User: An exposed tryptophan, flanked by aspartates, marks this site on a DUF4240 domain-containing protein from Cellulosimicrobium. How does the starting antibody Fv meet it?

Target: MADRWRTEIDALLADDVSALERQVLADYEITDAELAEARDAYARCMSDRGLEADFGDGDGFSYGATQESQDAFRSASADPEAALDQIPTIADACADGTIWDIGLYYREMRSNPEGRSLLELWRECLESAGVDEIHDLTDQELQELVDDESYVPPPEVGTCVS

Starting Fv: VH: QVQLQESGPGLVKPSETLSLTCTVSGGSLSGYEWSWVRQPPGKGLEWIGYIFSNGFSRYNPSLKSRLTISVDMSKSQFSLTLSSATAADTAVYYCARDLSPYVPSPLAYWGQGTLVTVSS VL: DIVMTQSPLSLPVTPGEPASISCRSSQSLLYRSRHNLLAWYLQKPGQSPQLLIYLASFQASGVPDRFSGSGSGTDFTLKISRVEAEDVGVYYCMQYLEYPLTFGQGTRLEIK

The two are predicted to dock like this:
């Protein structure tokens, strides 16, 4: 599993994340059971706010508010015509700490397990060509190097990275 | 893979209603925001609005008073109507789906676009 | 509304040269101190827009690695490390932090 995903997950875990996110992301793998747990946490947050969330097969998903909850939002609002505009904002808030990052990386790592970035290929090709000094470069530093027009790698690197 | 295709009249008379339909295939309507975007000839892109499968929608405030977006789950279609058309509504109209469900995401899948000309 | 301002608006390049396009937003696009909700699109002549970059720096599926995005807050950059002839078209940034979704005015990349 590519250095890219490890680097990005390490950056997330350095910030303030939920207990669920820390537990699920700590081993750089997201199982189907862990995704289901994140979906359940999201649905509970939504239910506490008067919203219903329903996850279908695969990427299926819908949510709504009961008529009672819609009426409650309108009653509490200074602008009843716009009261329901807050519902997507609540849905977004419930996604934080539950499905937002867990769902993102579940999909990205399964659809792109190698990180599809050529950056990992550049590391391998440069190391195979004997350019060992790149071991200490961060991904950002390496990207800047390979994007630098004045940099001329060993000739075999061009074939290797292609 | 999801595919989107716009359909509707290419010519609309001033003051009449502009109507377009986007037909979706290769995927479910459920879970995603389905947008309309327009581009006047030679100009930039303007987001019109979206609809979600439960019927919830958001409209660009610049068009909100004339705009309706609707969804027909049984036909895998969503539609745009823009009343009181003027020459300023002449544009290529695109339908588009966002990248990811349940979180803010960019528009990732686009139809081919259809030109609508508003002219007498 | 969040205003997106691109520069340059016209960018003539020679094939094989790098290109850089700037996008500035009227307010920060940073969500929860983690993700910048900024996307880049290429619209090739006669085609619909194609998503290149999302979350300011994530490459969309099938997009060549010569396209990279960077930036945070209000200042964003799209880089093309070596321009190819098929890269011709108009590049747009778009914010998706809040509605309405808004695009930059576009940068026309042309082969000189």
């Amino acid at each position: 599993m590519a250095d890219r995903w490890r680097t990005e997950i390490d950056a997330l875990l350095a910030d303030d994340v939920s207990a669920l996110e820390r537990q699920v992301l700590a081993d750089y793998e997201i199982t189907d059971a862990e995704l289901a747990e994140a979906r359940d946490a999201y649905a509970r947050c939504m239910s506490d706010r008067g919203l219903e969330a329903d996850f279908g097969d695969g990427d299926g998903f819908s949510y709504g508010a009961t008529q009672e909850s819609q009426d409650a939002f309108r009653s509490a609002s200074a602008d009843p015509e716009a009261a329901l505009d807050q519902i997507p904002t609540i849905a977004d808030a419930c996604a934080d700490g539950t499905i937002w990052d867990i769902g993102l990386y579940y999909r990205e790592m399964r659809s792109n397990p190698e990180g599809r970035s050529l950056l990992e290929l550049w590391r391998e090709c440069l190391e195979s060509a004997g350019v060992d000094e790149i071991h200490d470069l961060t991904d950002q530093e390496l990207q800047e190097l390979v994007d630098d027009e004045s940099y001329v790698p060993p000739p075999e690197v061009g074939t290797c990275v292609s | 893979q999801v595919q989107l295709q716009e359909s509707g009249p290419g010519l609309v008379k001033p003051s009449e209603t502009l109507s377009l339909t986007c037909t979706v295939s290769g995927g479910s309507l459920s879970g995603y925001e389905w947008s309309w975007v327009r581009q006047p000839p030679g100009k930039g892109l303007e987001w019109i609005g979206y609809i979600f499968s439960n019927g919830f929608s958001r409209y660009n405030p610049s068009l909100k008073s004339r705009l309706t977006i609707s969804v027909d789950m049984s036909k895998s279609q969503f539609s745009l109507t823009l009343s009181s058309a003027t020459a300023a509504d002449t544009a290529v109209y695109y339908c588009a789906r966002d990248l990811s469900p349940y979180v803010p995401s960019p528009l990732a899948y686009w139809g081919q676009g259809t030109l609508v000309t508003v002219s007498s | 509304d969040i205003v997106m301002t691109q520069s340059p608006l016209s960018l003539p390049v020679t094939p094989g040269e790098p290109a850089s396009i700037s996008c500035r937003s009227s307010q920060s696009l940073l969500y929860r101190s983690r993700h910048n909700l900024l996307a880049w699109y290429l619209q090739k002549p006669g085609q619909s827009p194609q998503l290149l970059i999302y979350l300011a720096s994530f490459q969309a599926s099938g997009v060549p690695d010569r396209f990279s995005g960077s930036g945070s807050g209000t200042d964003f950059t799209l880089k093309i490390s070596r321009v190819e002839a098929e890269d011709v078209g108009v590049y747009y940034c778009m914010q998706y932090l809040e509605y309405p979704l808004t695009f930059g005015q576009g940068t026309r990349l042309e082969i000189k």

Advisor: Every structure and outcome here is computed, not measured. HC and LC mark the binder's heavy and light chains, each numbered sequentially; unprefixed residues are the target's. CDR-H3 and CDR-L1 surround that tryptophan, W100, while CDR-H1 and CDR-H2 lie along D59 to Y63. This Fv is our first working design, which only a better variant displaces.

User: Is the effect of LC Y54→Q with LC F58→V on affinity positive, negative, or null?

Advisor: Negative, by prediction. Framework LC Y54 hydrogen-bonds to E108, while LC F58 grazes R4 and E8. The shorter glutamine may miss E108, but the variant cannot be placed reliably.

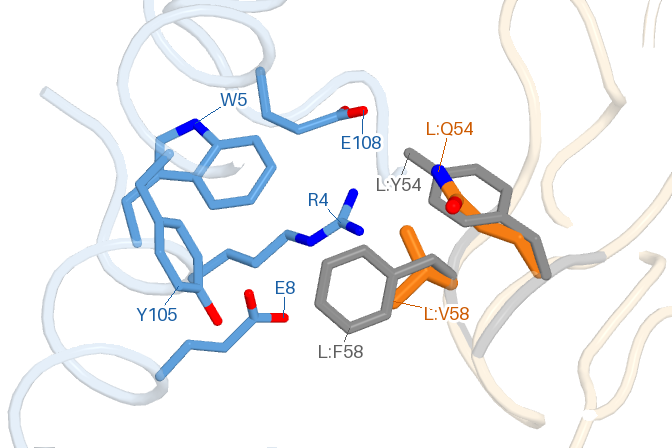
LC Y54→Q and LC F58→V on the earlier pose near R4, E8 and E108, with old side chains gray, new ones orange and target residues blue. Here and below, any dashes link polar atoms that lie close in one sampled model; the text counts only contacts that most of the models share.

User: Should HC F56→S with LC S33→L bind worse than the working design?

Advisor: Yes, it is predicted to. HC F56 in CDR-H2 rests against P88, and LC S33 only brushes D15. Serine probably sacrifices that nonpolar contact, though the new pose is uncertain.

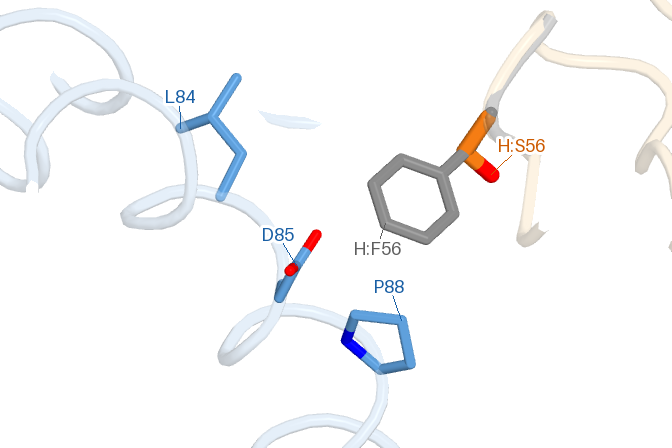
HC F56→S on the earlier pose, near L84, D85 and P88.

User: Is LC Y31→V with LC L55→M an improvement?

Advisor: No, a predicted step backward. LC Y31 lies against W100, and LC L55 against L104. Valine may cover the tryptophan poorly, but there is no dependable pose to check.

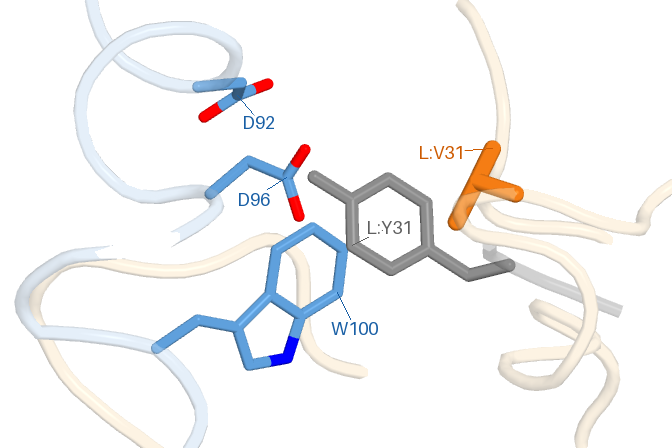
LC Y31→V near D92, D96 and W100.

User: How would HC Y50→H with HC S53→A change engagement?

Advisor: It weakens modelled engagement. The original CDR-H2 residues only skim P88 and S62, and the variant's placement is unresolved, so contacts do not explain the loss.

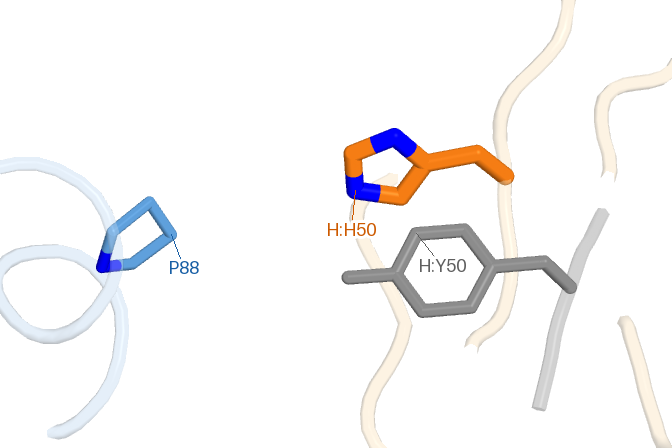
HC Y50→H beside P88.

User: Is the effect of HC P101→F with LC Y31→R positive, negative, or null?

Advisor: Positive, by prediction, and both carry forward. In CDR-H3, proline touches only F61, whereas phenylalanine nestles among Y42, F55, F61 and I99. LC R31 keeps the W100 contact and adds a salt bridge to D96. Hydrophobic burial, charge pairing or both could be responsible.

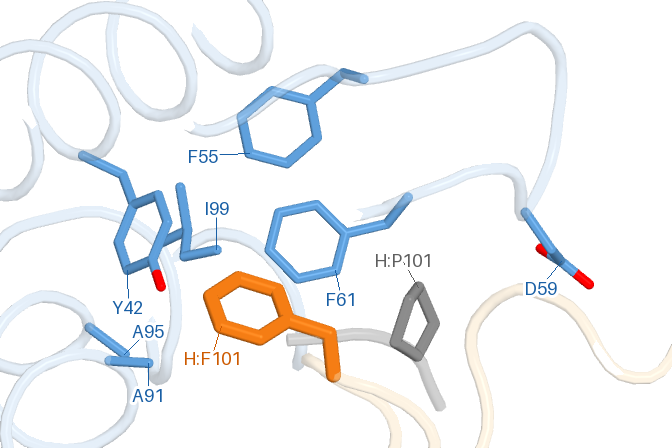
HC P101→F among Y42, F55, F61 and I99.

User: Should LC R31→L with LC R32→E bind worse than this working design?

Advisor: Yes, far worse in the prediction. Both arginines form salt bridges with D96. No trustworthy pose emerges, but removing them and putting glutamate beside an acidic patch plausibly turns attraction into repulsion.

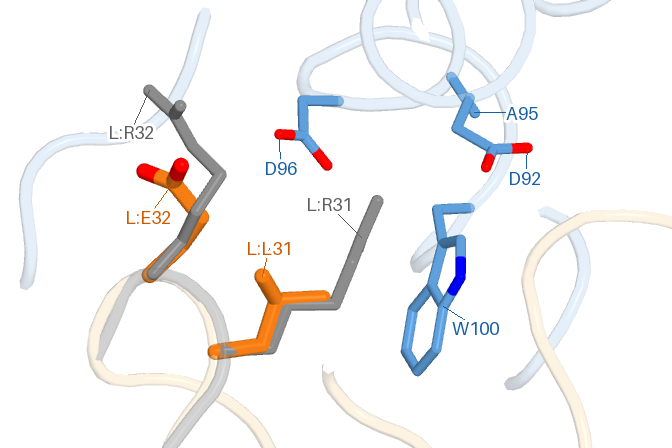
LC R31→L and LC R32→E on the earlier pose, near D92, D96 and W100.

User: Does HC S30→I with HC N54→W improve binding?

Advisor: No, predicted binding falls sharply. Isoleucine trades serine's faint F61 contact for packing against S62. Tryptophan loses asparagine's hydrogen bond to the Y63 backbone and finds no stable partner, suggesting it is too bulky for this strand.

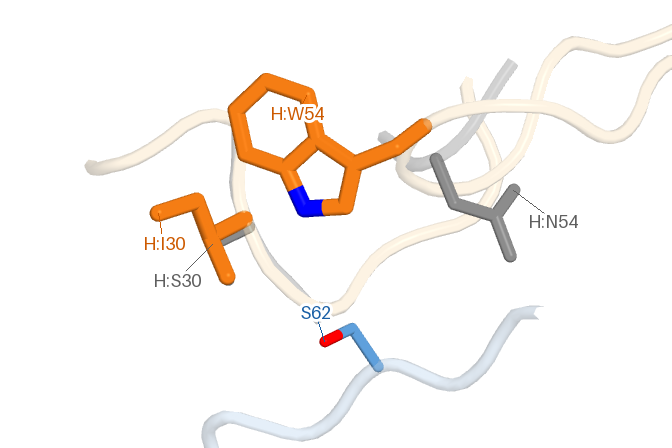
HC S30→I and HC N54→W near S62, with the old binder overlaid on the new pose.

User: What would HC F52→W with HC F101→V do to engagement?

Advisor: Modelled engagement stays about the same, so neither is kept. The pose shifts, with tryptophan covering S62 to G64 instead of F61 to Y63. Valine gives up Y42, F55 and I99 but touches D59 and F61. New hydrogen bonds to D54 may compensate.

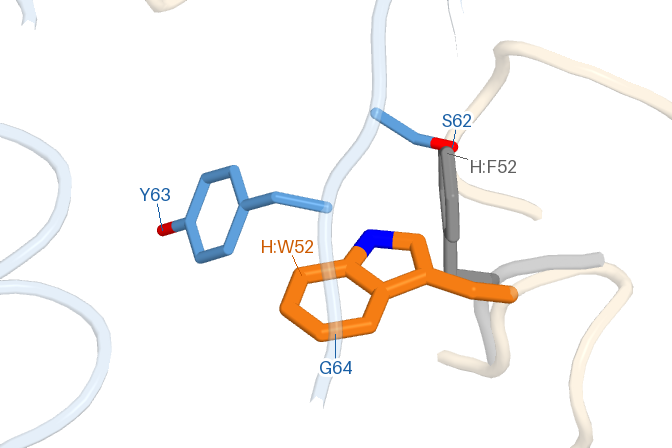
HC F52→W along S62, Y63 and G64 in the new pose.

User: Is HC F56→I with LC F58→H positive, negative, or null for affinity?

Advisor: The predicted effect is negative. Isoleucine retains I87 and P88 but loses Y63, while histidine only grazes E108, where LC F58 packs. Both sites may prefer phenylalanine's broad nonpolar face.

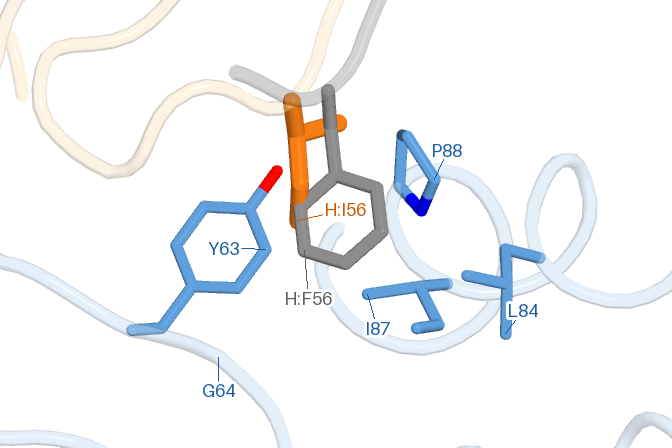
HC F56→I near Y63, I87 and P88.

User: Should we expect worse binding from HC F56→L with HC F101→K?

Advisor: Yes, worse is expected. Leucine keeps I87 but loses Y63 and P88. Lysine leaves Y42, F55 and I99, staying against F61 and hydrogen-bonding to the D59 backbone. That bond apparently cannot repay the lost packing.

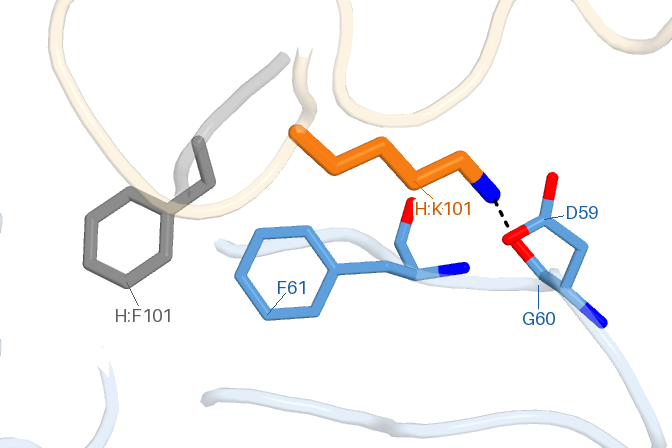
HC F101→K near D59, G60 and F61 in the new pose.

User: Is HC V103→S with LC L55→P an improvement?

Advisor: No, this round is a predicted setback. As the pose shifts, serine meets Y63 instead of valine's partner R107. Proline loses leucine's hold on W100 and L104, which may loosen the fit against that helical surface.

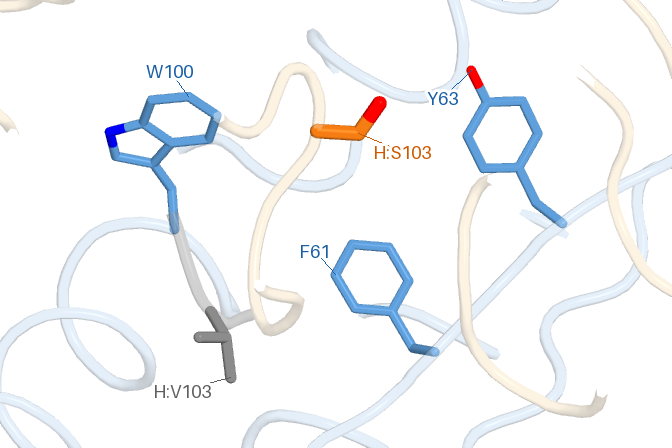
HC V103→S near F61, Y63 and W100 in the new pose.

User: How would LC S33→R with LC L37→W change engagement?

Advisor: It greatly weakens computed engagement. Arginine turns a faint D15 contact into a salt bridge, and tryptophan, like leucine, touches W100. However, the pose moves and LC H35 loses its hydrogen bond to D101, perhaps through crowding.

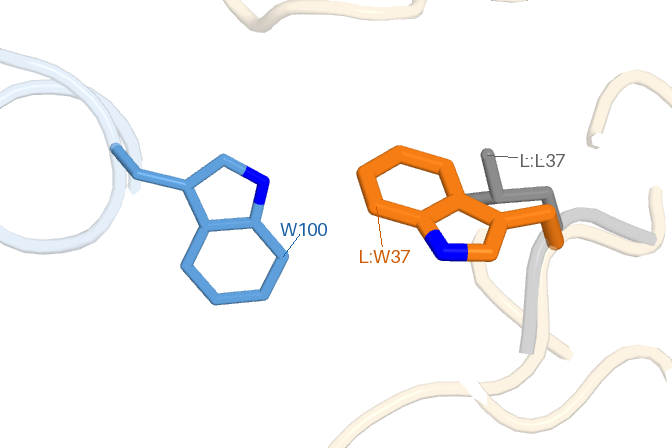
LC L37→W beside W100 in the new pose.

User: Is the effect of HC F101→I with LC L37→F positive, negative, or null?

Advisor: Negative, as modelled. Isoleucine leaves the hydrophobic cluster for R107. LC F37 still meets W100, but the binder shifts and HC N54 loses its Y63 bond. Either replacement could be disturbing the fit.

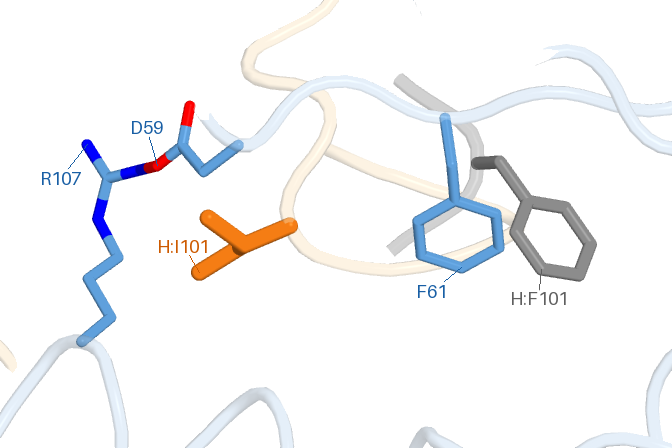
HC F101→I near D59, F61 and R107 in the new pose.

User: Should HC Y32→R with LC R34→K bind worse than the working design?

Advisor: No, it is predicted to bind better, and both carry forward. In CDR-H1, arginine converts tyrosine's hydrogen bond with D59 into a salt bridge. Lysine loses the L12 contact and has no steady partner. The charge pair may help, though the pose also shifts, bringing HC Y102 against L35 and D59.

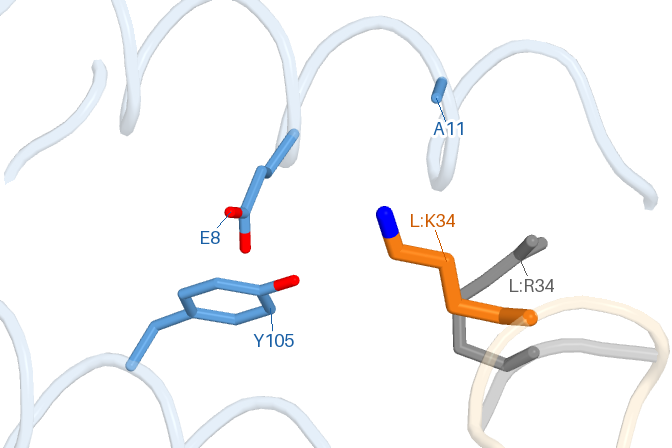
LC R34→K near E8, A11 and Y105 in the new pose.

User: Is HC S28→G with LC R31→P an improvement?

Advisor: No, a large predicted step backward. Neither new residue holds the target. HC S28 merely brushes D57, but LC R31 pairs with D92 and D96 and leans on W100, so its removal is the likelier cause.

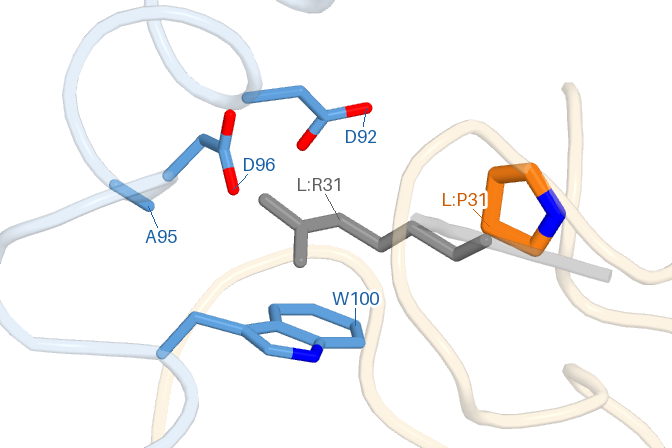
LC R31→P near D92, D96 and W100.

User: How would HC N54→S with HC P104→T change engagement?

Advisor: It strengthens predicted engagement, and both are kept. Serine preserves the Y63 backbone bond. Threonine gives up proline's F61 contact but stays against W100 and adds a hydrogen bond to it, a plausible source of the gain.

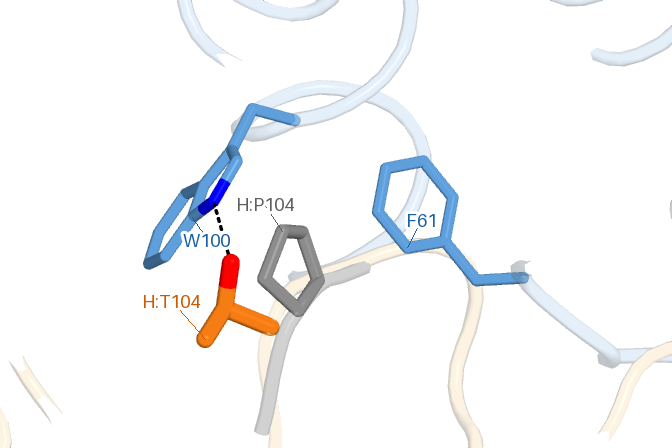
HC P104→T beside F61 and W100.

User: Which design is best overall?

Advisor: The one from that round, predicted to bind far better than the start. It carries HC Y32→R, HC N54→S, HC P101→F, HC P104→T, LC Y31→R and LC R34→K.

Final Fv: VH: QVQLQESGPGLVKPSETLSLTCTVSGGSLSGREWSWVRQPPGKGLEWIGYIFSSGFSRYNPSLKSRLTISVDMSKSQFSLTLSSATAADTAVYYCARDLSFYVTSPLAYWGQGTLVTVSS VL: DIVMTQSPLSLPVTPGEPASISCRSSQSLLRRSKHNLLAWYLQKPGQSPQLLIYLASFQASGVPDRFSGSGSGTDFTLKISRVEAEDVGVYYCMQYLEYPLTFGQGTRLEIK

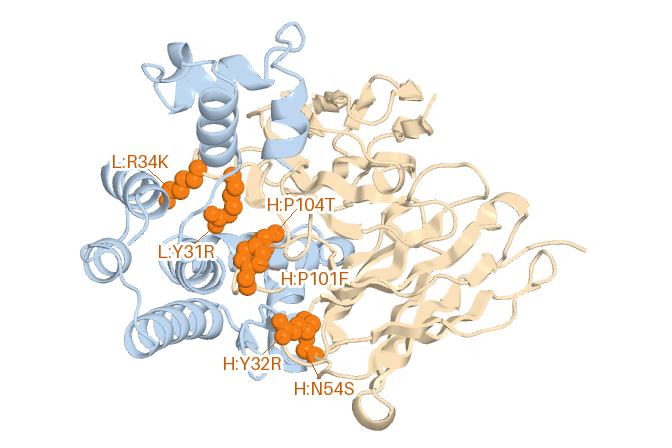
The final complex, with the target pale blue, the binder pale orange and side chains changed from the start as orange spheres.

User: What does this target want from a binder?

Advisor: The predictions favor positive charge facing its aspartates. In the final model, LC R31 and LC R32 pair with D92 and D96, HC R32 with D59, and LC K34 now with D101. They also favor close packing around W100 and L104, from HC V103, LC L37 and LC L55, with a hydrogen bond from HC T104.

Along Y63, they favor a small hydrogen-bonding residue at HC 54 and phenylalanine at HC 56. CDR-H3 carries aromatic HC F101 and HC Y102, although HC F101 ends up against R107, and valine there breaks even alongside HC W52.

They disfavor stripping the arginines at LC 31 and LC 32, bulky rings at LC 37 or HC 54, and smaller side chains at HC 56. Because the replacements come in pairs, each single-position preference remains an inference.